# Substitutions in an antibody against an Acetobacteraceae oxidoreductase domain

The target was an oxidoreductase molybdopterin-binding domain-containing protein from Acetobacteraceae.

Target sequence: MRRVTRRLRGVVPALALLLLGFAARADMAPHAAAAPPSAIIIIGDGGKTVSLGAEDFAKLARVRVEVSFATEHGPRHAVFEGPLLWTLLGESGVIDLAKPRGTVGRVVIVTGWDGYRVALALGEIAPQFEGKQVIVAERKDGQALEAGHFRLVVPGDKMGGRSLRDVARITVNEGQESPP

Starting antibody Fv, numbered sequentially along each chain: VH: QVQLTESGPGLVAPSQSLSITCTVSGFSSALMIVHWVRQPPGKGLEWLVVIRNDGSTNYNSALKSRLSISKDNSKSQVFLKMNSLQTDDTAMYYCARLQSMSYWGQGTTLTVSS VL: DIELTQSPATLSVTPGDSVSLSCRASQSVYAVLHWYQQKSHESPRLLIKYATTLESGIPSRFSGSGSGTDFTLSINSVETEDFGMYFCQQMSSSSYTFGGGTKLEIK

All structures and binding outcomes here were predicted by computer, and none was checked by experiment.

1. What light Y30F/A31D/Y50F did, basically, was cut predicted binding sharply, leaving no reliable pose. In the starting design, light Y30 had rested on target P100, light A31 on target Q128, and light Y50 on target W86 and P127. The substitutions removed two hydroxyls and put a charge beside a largely nonpolar patch. Either could have hurt, but their effects could not be separated. The starting antibody remained the working design.

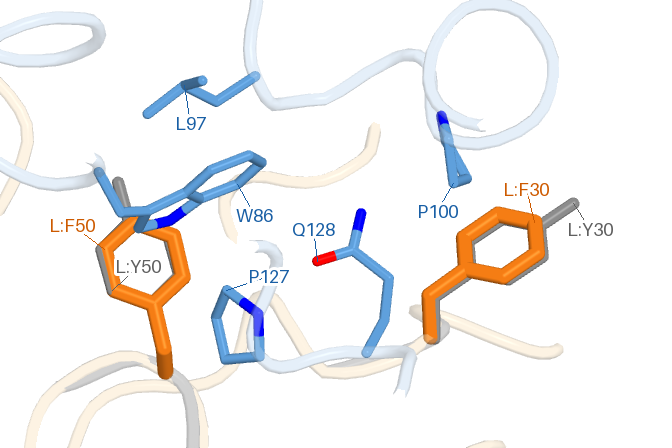
Light Y30F and Y50F laid onto the earlier pose near target W86, P100 and P127, with old side chains gray, new ones orange and target residues blue. Dashes in these pictures mark polar contacts in a single prediction; the text follows the consensus of the predictions, so the two can differ.

2. With light S92D, predicted binding came out far weaker than for the working design. This CDR-L3 serine had only grazed target A98, and the variant had no dependable pose. A carboxylate may have been hard to accommodate beside that nonpolar residue, though so faint a contact explained little.

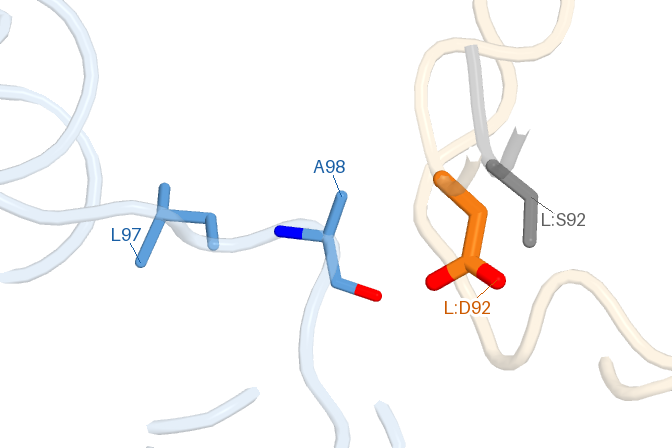
Light S92D beside target L97 and A98.

3. Incorporating heavy Y103D and light E55L/S92R was predicted to reduce affinity greatly. Heavy Y103, in CDR-H3, had hydrogen-bonded to the backbone of target K59, while light E55 and S92 had just brushed target A61 and A98, respectively. No trustworthy pose emerged. Aspartate was probably too short to replace the tyrosine's bond, but light S92 had also been changed again, so the cause stayed open.

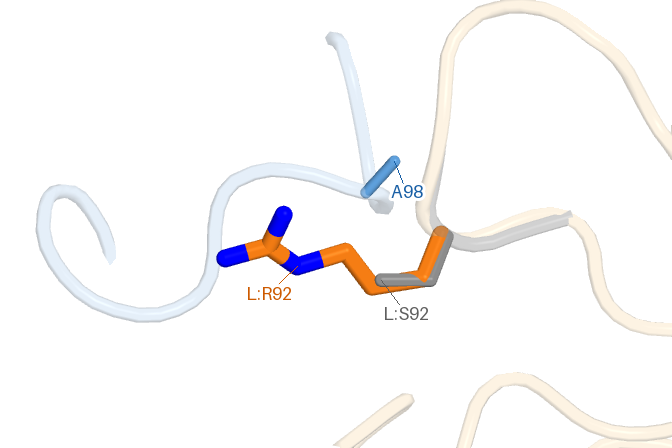
Light S92R laid onto the earlier pose near target A98.

4. Heavy F27Y/L98H with light S92F also lowered predicted binding steeply, and the model could not place the antibody with confidence. Heavy F27 had lain against target D56, K59 and L60, and heavy L98 against target E91. Both heavy substitutions made packing side chains more polar. All three larger replacements for light S92 had now appeared in poor variants, suggesting limited room there, although only aspartate had been tested alone.

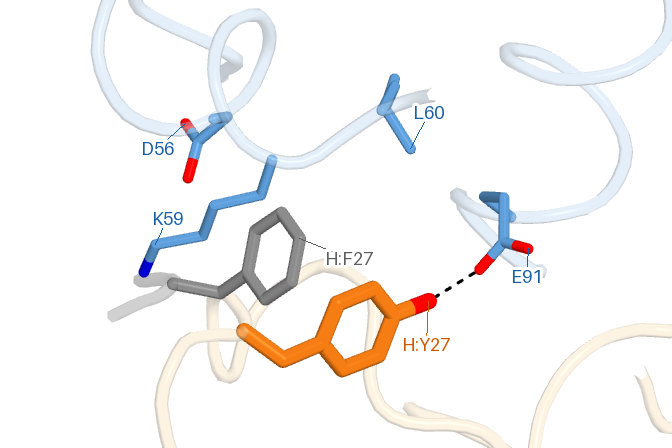
Heavy F27Y with target D56, K59, L60 and E91.

5. With heavy G26W, predicted binding came out about equal to the working design. The CDR-H1 glycine's backbone hydrogen bond to target K59 gave way to tryptophan packing against the same lysine. Heavy A30 picked up target L52, but heavy F27 lost its packing on target D56, K59 and L60. The large ring seemed merely to trade contacts, and it was not kept.

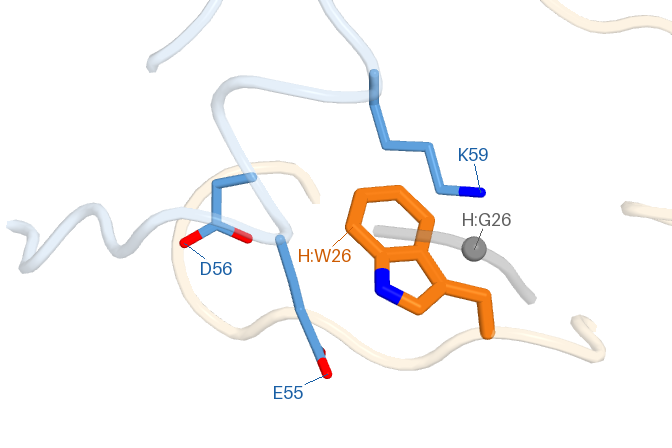
Heavy G26W near target E55, D56 and K59.

6. Incorporating heavy F27Y alone left predicted affinity about the same. The tyrosine only skimmed target K59, heavy S28 lost its backbone bond to target D56, and heavy L98 and light A31 also lost packing. In exchange, light V32 met target A98, and light Y50 packed against target T87 and bonded to the backbone of target G90. The working design stayed unchanged, and the drop in step 4 now seemed to lie with the other substitutions or their combination.

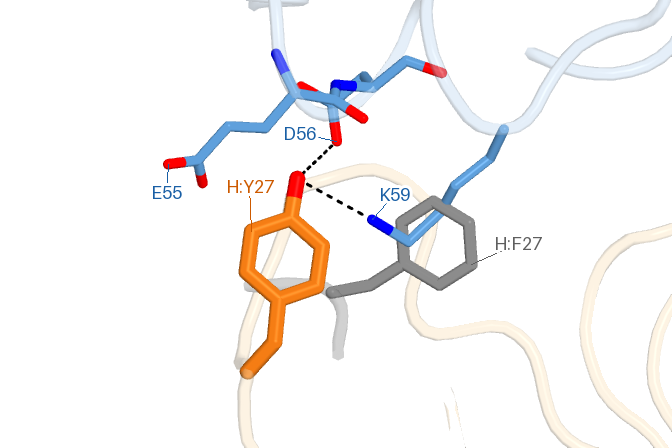
Heavy F27Y near target E55, D56 and K59, with the old binder laid onto the new pose.

7. What light S93D did was boost predicted binding. Neither serine nor aspartate at this CDR-L3 position touched the target steadily, so the effect was presumably indirect. Light K49, in the framework, gained a salt bridge to target E91, light V32 packed against target A98, and light S67 reached target Q128, while heavy F27 let go of target L60. The light chain appeared better seated, though the contacts did not show why. This became the working design.

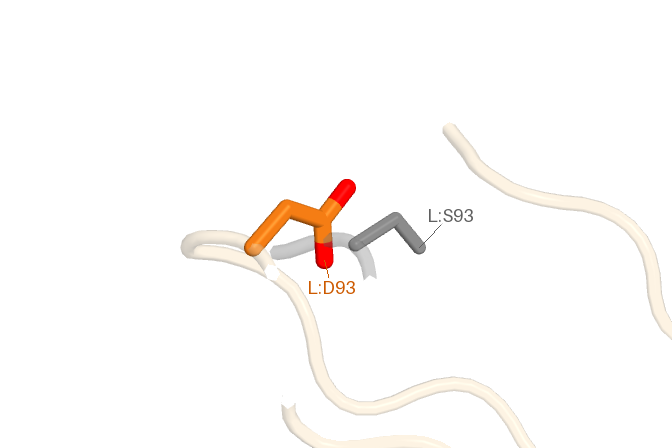
Light S93D, with no target residue close enough to be drawn.

8. With heavy I33V and light A31S/D93S, predicted binding came out weaker than for the working design. Heavy I33 had lightly touched target E91, S92 and G93, and the shorter valine brushed only E91. Light S31 kept alanine's packing on target P127 and added packing and a hydrogen bond at target Q128. However, heavy F27 and S28 each lost a contact with target D56. Undoing step 7 was a plausible cause, as was trimming the isoleucine.

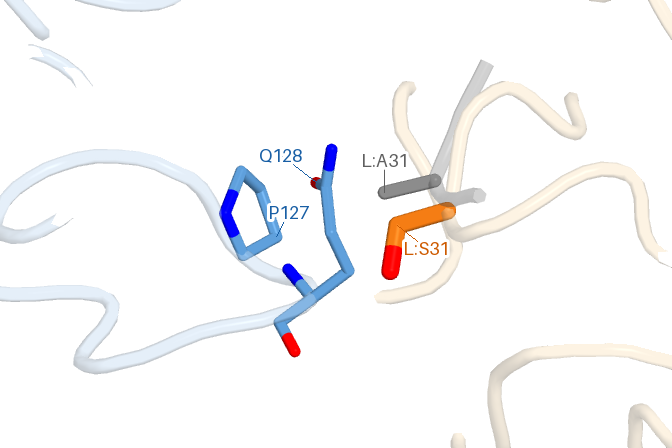
Light A31S beside target P127 and Q128.

9. Incorporating heavy Q99R was predicted to weaken affinity severely. This CDR-H3 glutamine had bonded to target E91 through its backbone, and the variant had no convincing pose. Arginine might seem a natural partner for glutamate, but the existing bond depended on where the loop sat. Glutamine's particular size and neutral polarity may have helped hold it there.

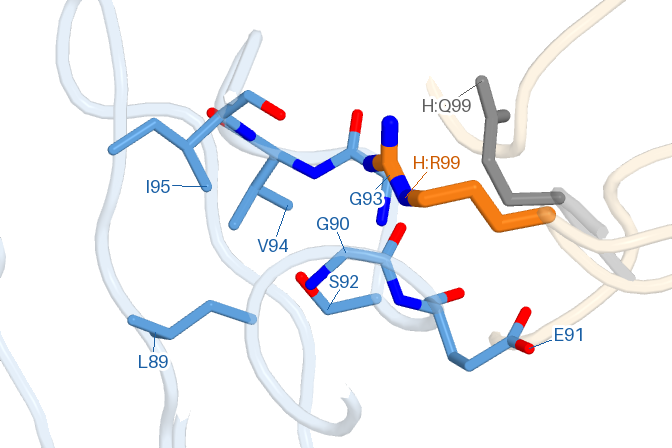
Heavy Q99R laid onto the earlier pose near target G90, E91, S92 and G93.

10. Heavy R52E likewise brought a large fall in predicted binding and an uncertain pose. The CDR-H2 arginine had made only glancing contact with target G93, too little to explain the result. Reversing its charge may have disturbed the loop or made it less suited to a target surface bearing several acidic residues.

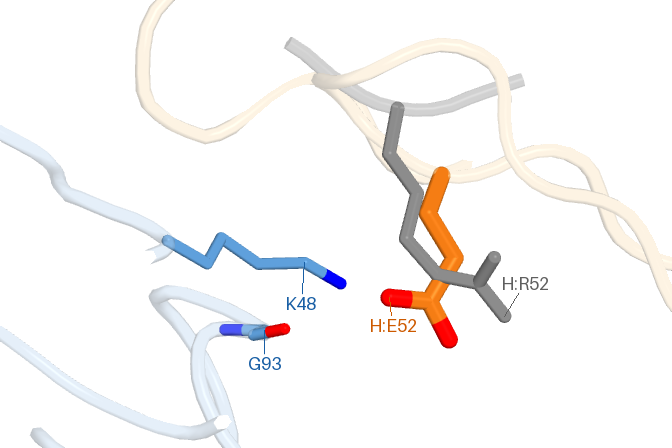
Heavy R52E with target K48 and G93.

11. With heavy S28Y/Q99A and light K49R, predicted binding came out far weaker, again without a reliable pose. Heavy S28 had hydrogen-bonded to target D56 through both backbone and side chain, an arrangement a bulky tyrosine would struggle to copy. Light K49 had packed against target T87 and paired with target E91, and arginine kept its charge but changed its shape. Alanine removed most of the heavy Q99 side chain. No single substitution could be blamed.

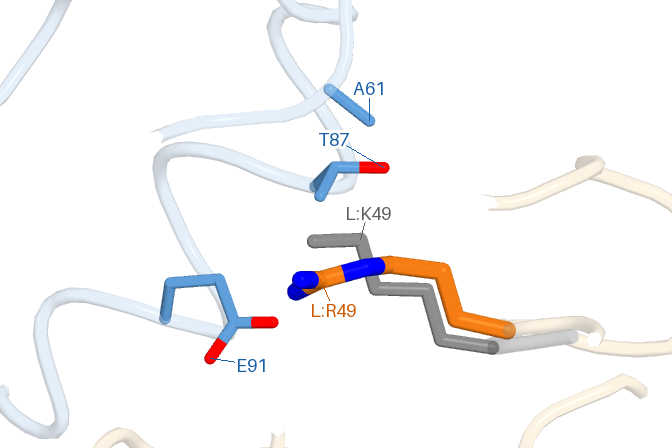
Light K49R laid onto the earlier pose near target A61, T87 and E91.

12. Incorporating heavy I33A reduced predicted affinity. The isoleucine's faint contacts with target E91, S92 and G93 disappeared. Although heavy L31 gained packing on target L60, heavy G26 lost its bond to target K59, and heavy F27 and S28 each lost a contact with target D56. Those last two losses had also accompanied valine in step 8, suggesting that isoleucine's bulk helped position CDR-H1.

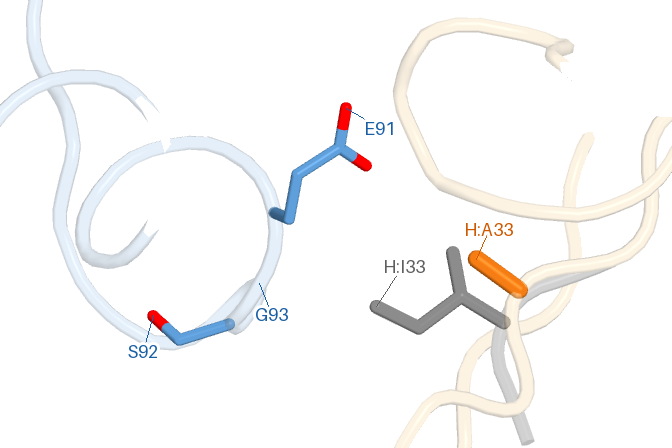
Heavy I33A near target E91, S92 and G93.

13. What light M91Q did, basically, was leave predicted binding as it was. Methionine and glutamine both just grazed target A98, and no other contacts changed. This CDR-L3 position apparently tolerated a polar side chain of similar length, but the substitution was not carried forward.

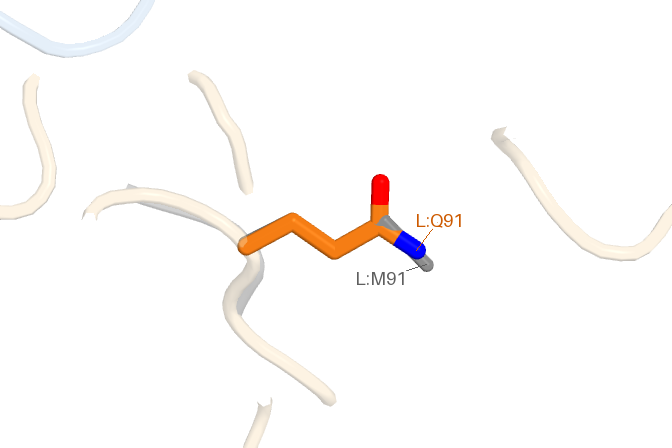
Light M91Q, with no target residue close enough to be drawn.

14. With heavy M32D and light A31S/M91K, predicted binding came out stronger than for the working design. Heavy M32 had made no lasting target contact, whereas aspartate formed a salt bridge with target K59. It may also have offset heavy R97, now close to that like-charged lysine. Light S31 kept the packing on target P127 and hydrogen-bonded to target Q128, while light K91 only brushed target D96 and A98. Heavy L31 gained packing on target L60 and E91, though heavy F27 and S28 each lost a contact with target D56 and light Y30 left target Q128. The salt bridge was an appealing explanation, but it was never isolated. All three substitutions entered the working design.

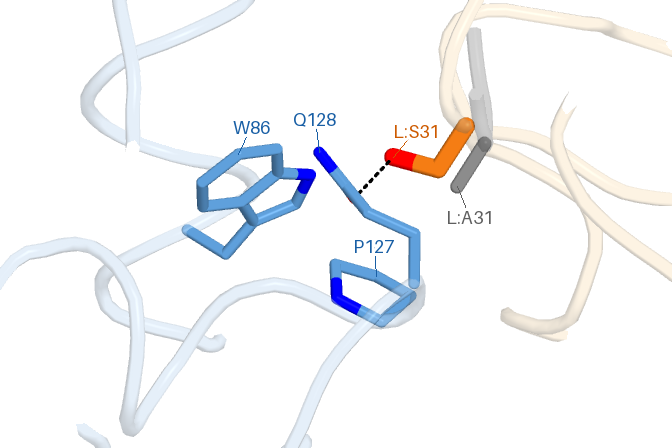
Light A31S with target W86, P127 and Q128.

15. Incorporating heavy A30E and light V32I/E55M was predicted to reduce affinity sharply. Heavy A30 had lightly touched target V50, S51, L52 and D56, and glutamate packed against V50 and S51. Light I32 met target L97 and A98 just as valine had, and light position 55 still only skimmed target A61. These contacts did not account for the loss, although an acid near a largely nonpolar strand and target D56 may have been costly.

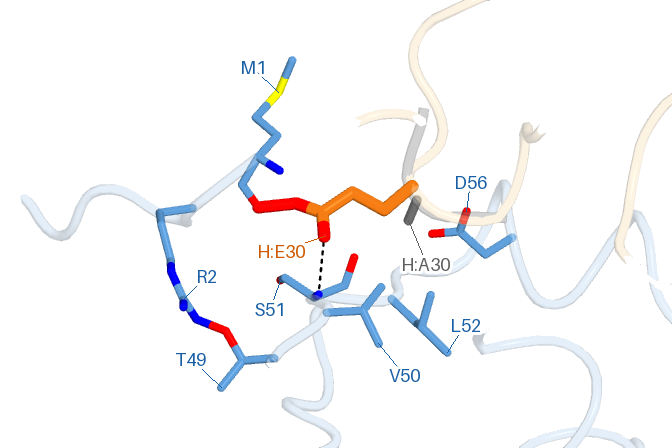
Heavy A30E near target V50, S51, L52 and D56.

The best design overall came from step 14 and carried heavy M32D and light A31S/M91K/S93D. Its modelled interface was confident, and its predicted binding was far better than at the start.

Final sequence: VH: QVQLTESGPGLVAPSQSLSITCTVSGFSSALDIVHWVRQPPGKGLEWLVVIRNDGSTNYNSALKSRLSISKDNSKSQVFLKMNSLQTDDTAMYYCARLQSMSYWGQGTTLTVSS VL: DIELTQSPATLSVTPGDSVSLSCRASQSVYSVLHWYQQKSHESPRLLIKYATTLESGIPSRFSGSGSGTDFTLSINSVETEDFGMYFCQQKSDSSYTFGGGTKLEIK

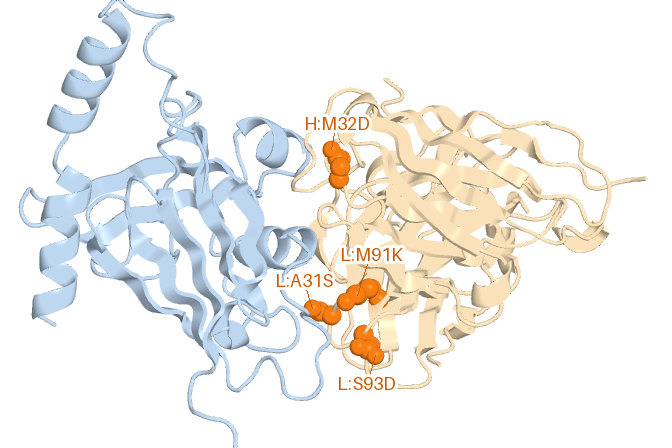
The final complex, with the target pale blue, the binder pale orange and side chains that differ from the start as orange spheres.

Taken together, the predictions favored a binder that surrounded target E91 with polar partners: the heavy Q99 backbone, the heavy S100 backbone and hydroxyl, light Y50, and a lysine at light 49. Along the helix bearing target D56 and K59, they favored a small hydroxyl at heavy 28 for D56, and an acid at heavy 32 and a tyrosine at heavy 103 for K59. Leucines at heavy 31 and 98 supplied the packing there.

On the light chain, the favored arrangement put Y50 against target W86, with Y30 and V32 covering target L97, A98 and P100 between them, and a small polar residue at light 31 beside target Q128. Aspartate at light 93 helped predicted binding, even though it ended up near the like-charged target D96.

The predictions argued against an acid at light 92 or heavy 52, arginine at heavy 99 and shrinking heavy I33. Bulk at light 92 or heavy 28 and an acid at heavy 30 or light 31 were also suspect, though these were tried only in combinations.